Tuning a minibinder against a MarR family regulator

The target is a MarR family winged helix-turn-helix transcriptional regulator: MLPEPPPGPGPGSAPEAEDPSRAHLAGAGPALFRLVRFWSRRWVTAAAGEVTGDMSRVQDILVLEAVDAASARLGEVSVTDVAHELGLDRSGASRMIGAAVEHGYLVRASSAQDARRATLTVTPAGADILTGAHAFQEEAFARLTANWDPDEAASFARGLRRLADEVHTS

The starting binder has 66 residues: SMSKRERLERILRQLEENHAYFQRYLKKLEAKGGEGAEVAAEMVRIELASIAAEYEAISRYLEENQ

The site is mostly helical. The binder's second helix lies across the target's Arg42, Trp43, Arg57 and the stretch from Asp128 to Phe136, while its first helix meets target Glu139 and Arg143. Every structure and binding outcome here comes from computation, not experiment. Each step is compared with the template, meaning the best design so far, and all replacements are in the binder.

We begin with G36K, at a second-helix glycine whose backbone hydrogen-bonds to target Asp128. Due to G36K, the predicted interaction is essentially undisturbed. The lysine rests against target Asp128 and Thr131 without forming a salt bridge, so there seems to be room here but little reward. The template keeps glycine.

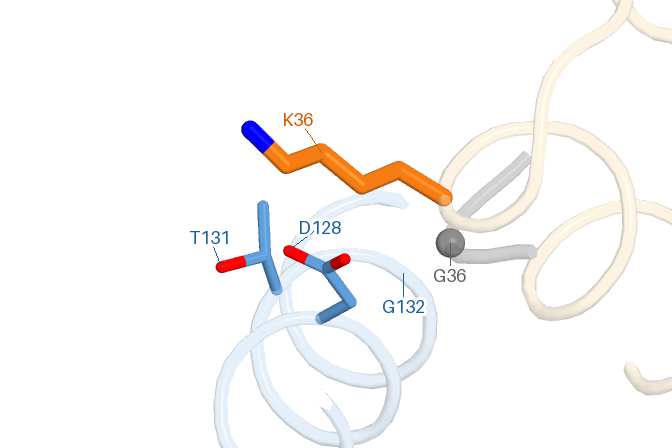
G36K beside target Asp128, Thr131 and Gly132, with the old side chain gray, the new one orange and target residues blue. Only one of the repeated predictions is pictured each time, with dashes for its possible hydrogen bonds; a bond that most other predictions lack is treated as absent in the text.

Next is Y25F, on the first helix, where the tyrosine leans on target Glu139. With Y25F, predicted binding holds steady. Phenylalanine makes the same contact, suggesting that the hydroxyl adds little. Tyrosine stays.

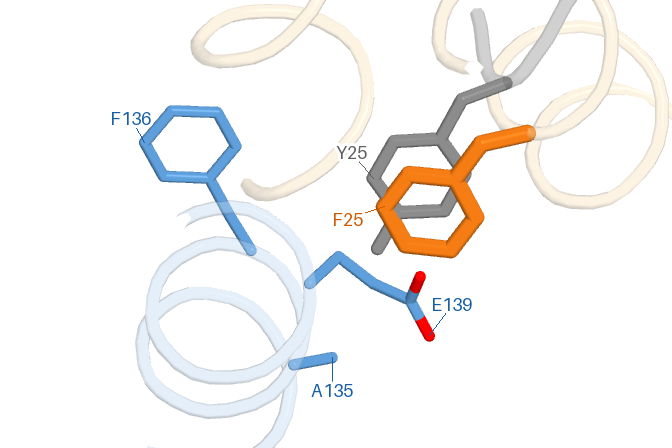
Y25F with target Ala135, Phe136 and Glu139.

E42W replaces a second-helix glutamate that forms a salt bridge with target Arg57. It greatly strengthens predicted binding to the target. Tryptophan still touches Arg57 and also reaches target Ala46, Val58 and Ile61. Covering those nonpolar side chains with a broad ring probably outweighs the lost charge pair. This becomes the template.

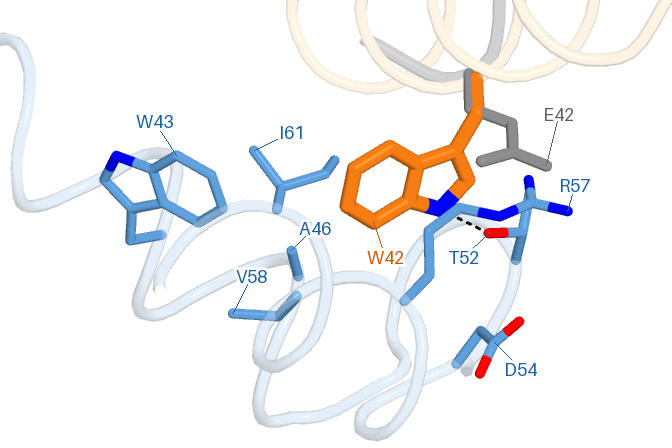
E42W among target Trp43, Ala46, Thr52, Asp54, Arg57, Val58 and Ile61.

The next step combines Y21E, F22L, G36K and I46E. Binder Tyr21 hydrogen-bonds to target Glu139 and, like binder Phe22, touches target Arg143. Binder Gly36 bonds to target Asp128, and binder Ile46 meets target Arg42 and Ala46. Due to these replacements, the predicted interaction is badly undermined, and no reliable bound arrangement emerges. Acid facing acid and lost nonpolar contact are plausible causes, but no single replacement can be blamed. All are dropped.

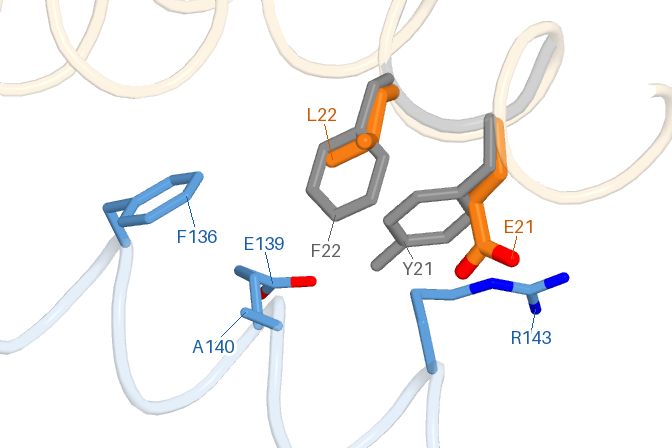
Y21E and F22L, laid onto the template's pose, with target Phe136, Glu139, Ala140 and Arg143.

Another group is G36K, V39E, W42E and E54D. Besides the contacts of binder Gly36 and Trp42, this involves binder Val39, which touches target Ile129 and Ala133, and binder Glu54, which has no steady partner. With this group, predicted binding weakens sharply, and the binder cannot be placed with confidence. Undoing the tryptophan's gain likely contributes, and a charge at 39 may suit its nonpolar neighbours poorly. The template stands.

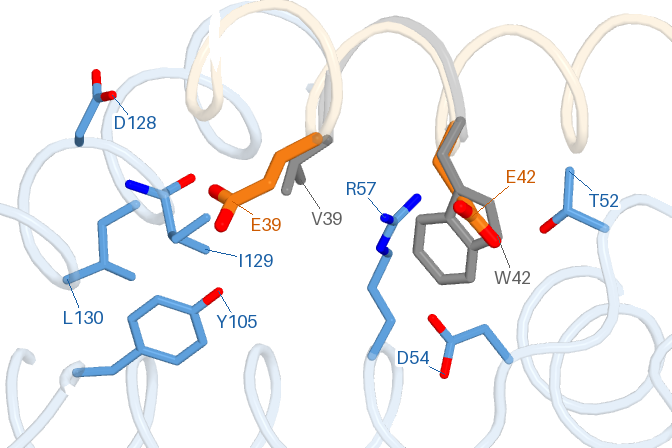
W42E and V39E, laid onto the template's pose, with target Thr52, Asp54, Arg57, Tyr105, Asp128, Ile129 and Leu130.

E47Y changes a second-helix glutamate that pairs with target Arg42 and touches target Phe136. It leaves predicted binding about unchanged. Tyrosine sits against target Phe38, Trp39 and Phe136, while binder Ser50 picks up a hydrogen bond to target Arg42. These gains appear to roughly repay the lost salt bridge. Glutamate stays.

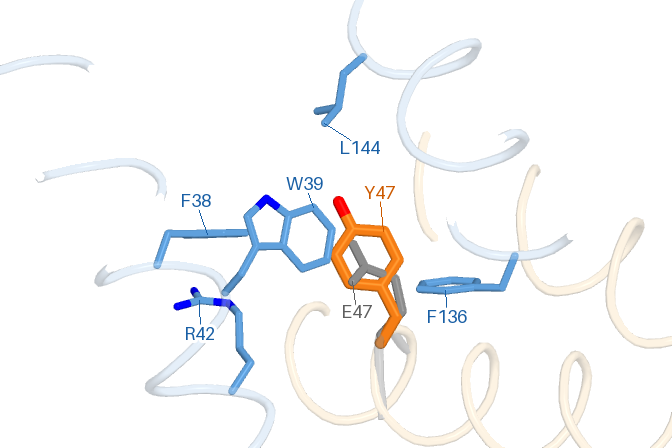
E47Y with target Phe38, Trp39, Arg42, Phe136 and Leu144.

A40L enlarges a second-helix alanine lying on target Gly132. Due to A40L, the predicted interaction is undermined. Leucine adds contacts with target Ala135 and Phe136, so the contact pattern alone does not explain the loss. Perhaps the helices approach too closely here to fit it comfortably. Alanine stays.

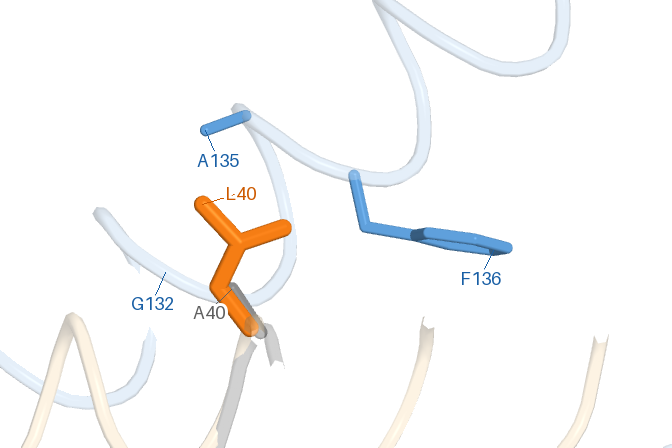
A40L with target Gly132, Ala135 and Phe136.

F22E replaces the first-helix ring that rests on target Arg143. With F22E, predicted binding weakens greatly. The glutamate finds no stable partner, despite the nearby positive charge, and the second helix loses contacts with target Asp128 and Ala46. The ring may help seat the whole binder, and the template keeps it.

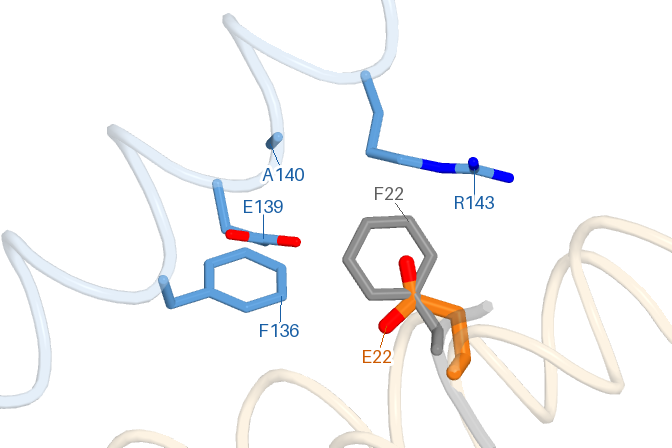
F22E with target Phe136, Glu139, Ala140 and Arg143.

E35D shortens a second-helix glutamate that hydrogen-bonds to target Tyr105. It leaves predicted binding much as it was. Aspartate loses that bond and sits near the like-charged target Asp128, which suggests the bond is worth little. It is not carried forward.

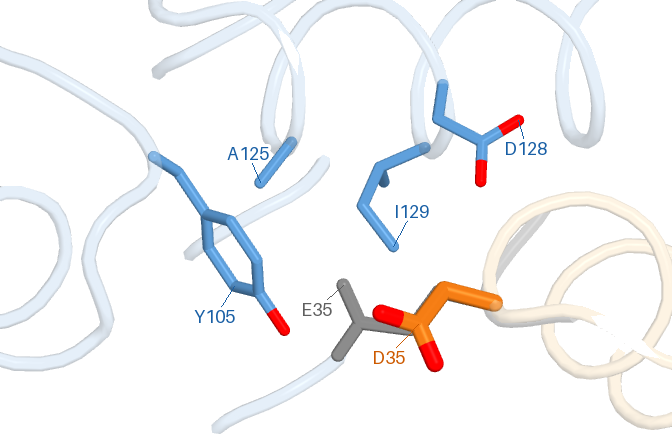
E35D with target Tyr105, Ala125, Asp128 and Ile129.

Q14R alters a first-helix glutamine that only grazes target Asn147. Due to Q14R, the modelled interaction is neither reinforced nor undermined. Arginine makes no lasting contact, probably because this position lies at the fringe of the site. Glutamine stays.

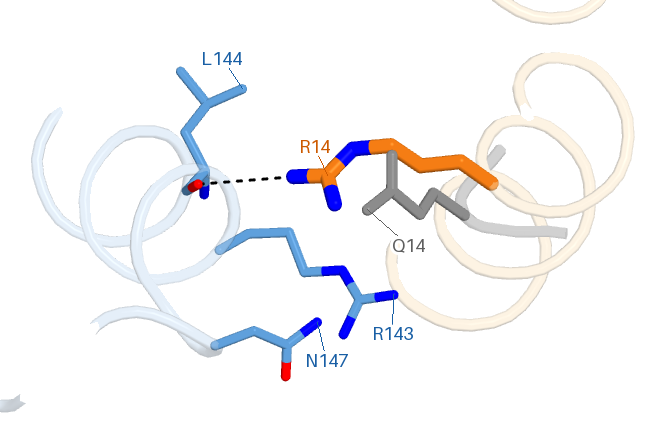
Q14R with target Arg143, Leu144 and Asn147.

G36E returns to the glycine whose backbone bonds to target Asp128. With G36E, predicted binding holds steady. Glutamate touches target Asp128 and Thr131, as lysine did, even though its charge matches the aspartate's. Charge at 36 therefore seems to matter little, and the template is unchanged.

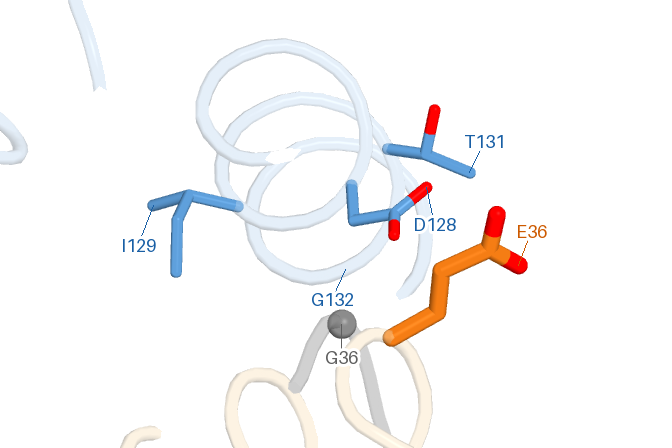
G36E with target Asp128, Ile129, Thr131 and Gly132.

N18L, E35I, A40V and E47R come together. The old residues respectively hydrogen-bond to target Arg143, hydrogen-bond to target Tyr105, lie on target Gly132 and pair with target Arg42. The combination severely weakens predicted binding, leaving no trustworthy model of the complex. Lost polar contacts, bulk at 40 and charge repulsion at 47 could all contribute. None is kept.

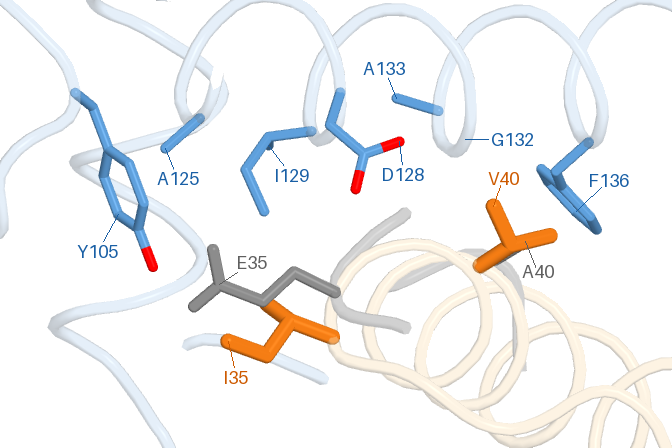
E35I and A40V, laid onto the template's pose, with target Tyr105, Ala125, Asp128, Ile129, Gly132, Ala133 and Phe136.

E35R reverses the charge of the glutamate bonded to target Tyr105. Due to E35R, the predicted interaction is reinforced. Arginine forms a salt bridge with target Asp128 and lies along target Ala125 and Ile129, although binder Gly36 loses its backbone bond. Opposite charge and longer reach, both lacking in aspartate, probably explain the gain. This is the new template.

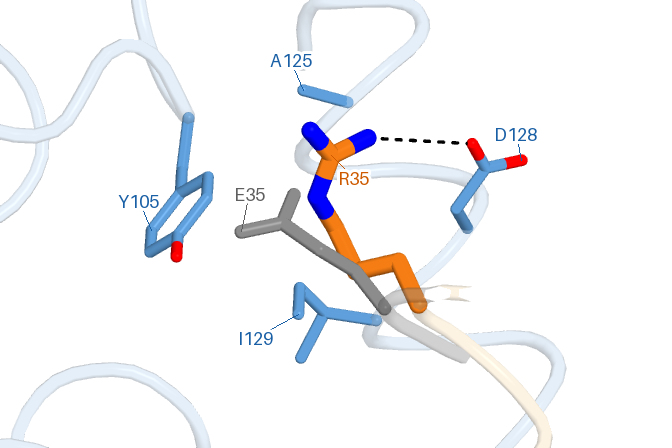
E35R with target Tyr105, Ala125, Asp128 and Ile129.

E47R now comes alone, replacing the glutamate that touches target Phe136 and pairs with target Arg42. With E47R, predicted binding weakens. Arginine keeps the Phe136 contact but puts a positive charge beside Arg42, likely turning attraction into repulsion. It is dropped.

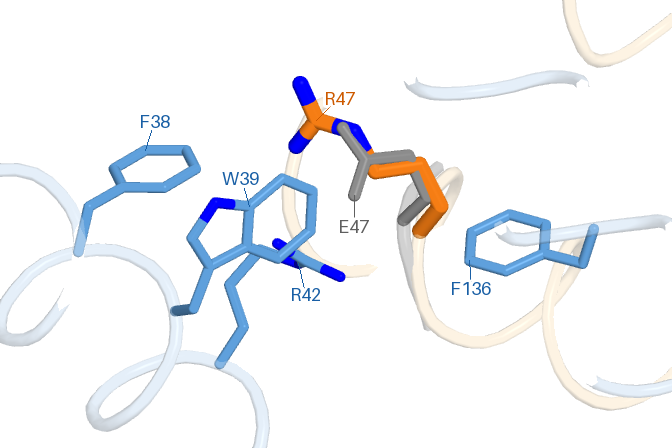
E47R with target Phe38, Trp39, Arg42 and Phe136.

E47Y is tried on this template too, again replacing the partner of target Arg42. It leaves predicted binding roughly unchanged. The ring meets target Phe38, Trp39 and Phe136, while binder Ser50 and Glu54 take over polar contacts with target Arg42. It again looks like an even trade and is not adopted.

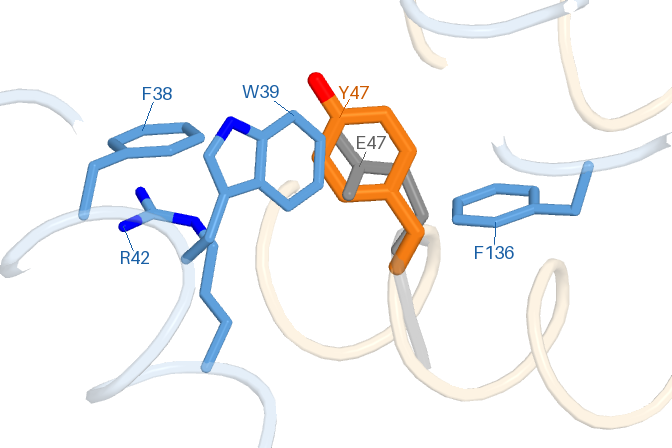
E47Y with target Phe38, Trp39, Arg42 and Phe136.

G36P, V44A, E47Y and S50M all fall on the second helix. Binder Gly36 now only brushes target Asp128 and Gly132, binder Val44 and Glu47 touch target Phe136, and target Arg42 pairs with binder Glu47 and grazes binder Ser50. Due to this set, the predicted interaction is reinforced. Proline meets target Asp128 and Thr131, alanine retains target Phe136, tyrosine touches target Trp39 and Phe136, and methionine spreads over target Phe38, Trp39, Arg42 and Trp43. Binder Glu38 gains a salt bridge to target Arg57, while binder Arg35 loses its own to target Asp128. Fuller coverage of the aromatic patch is a plausible reason, but no one replacement can take the credit. All four are kept.

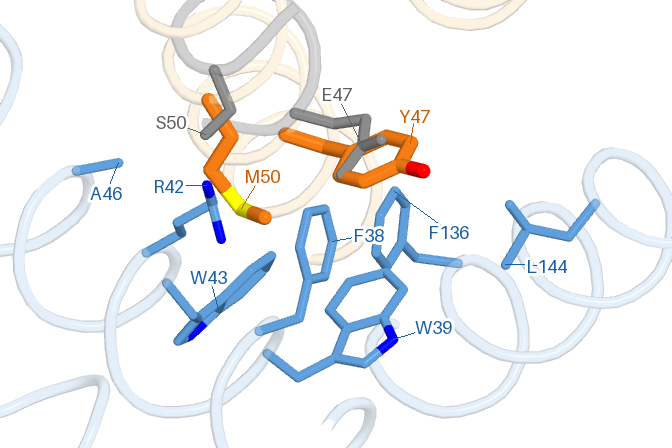
E47Y and S50M with target Phe38, Trp39, Arg42, Trp43, Ala46, Phe136 and Leu144.

That design is the best overall. It carries E35R, G36P, E42W, V44A, E47Y and S50M, has a confidently modelled interface, and is predicted to bind far better than the start: SMSKRERLERILRQLEENHAYFQRYLKKLEAKGGRPAEVAAWMARIYLAMIAAEYEAISRYLEENQ

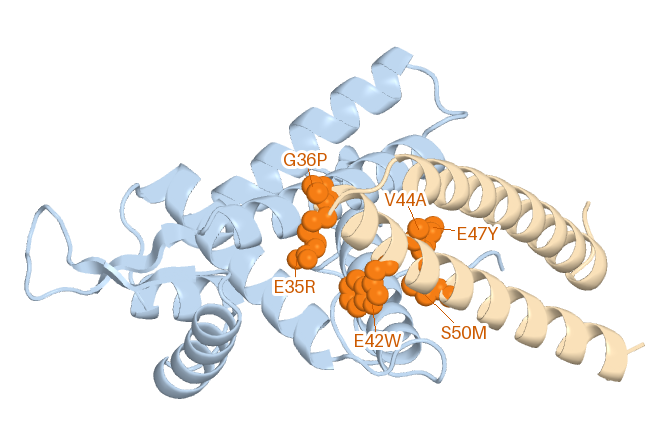
The whole final complex, with the target pale blue, the binder pale orange and side chains that differ from the start as orange spheres.

For this target, the predictions most clearly favor two aromatic anchors on the binder: Trp42 against target Arg57, Val58 and Ile61, and Phe22 against target Arg143. Between them, binder Val39, Met43 and Ile46 supply nonpolar contact, and position 40 does better small, opposite target Gly132. Binder Tyr47 and Met50 cover the aromatic patch around target Trp39, though they are favored only as part of a group.

Around the edges, the predictions prefer arginine to an acid at binder position 35, near target Asp128. The best model also has binder Asn18 and Tyr21 hydrogen-bonding to target Arg143 and Glu139, and binder Glu38 and Glu54 pairing with target Arg57 and Arg42. Binder positions 14, 25 and 36 tolerate the single replacements tried. What the predictions argue against is glutamate in place of either aromatic anchor, leucine's bulk at 40, and a positive charge at 47 beside target Arg42.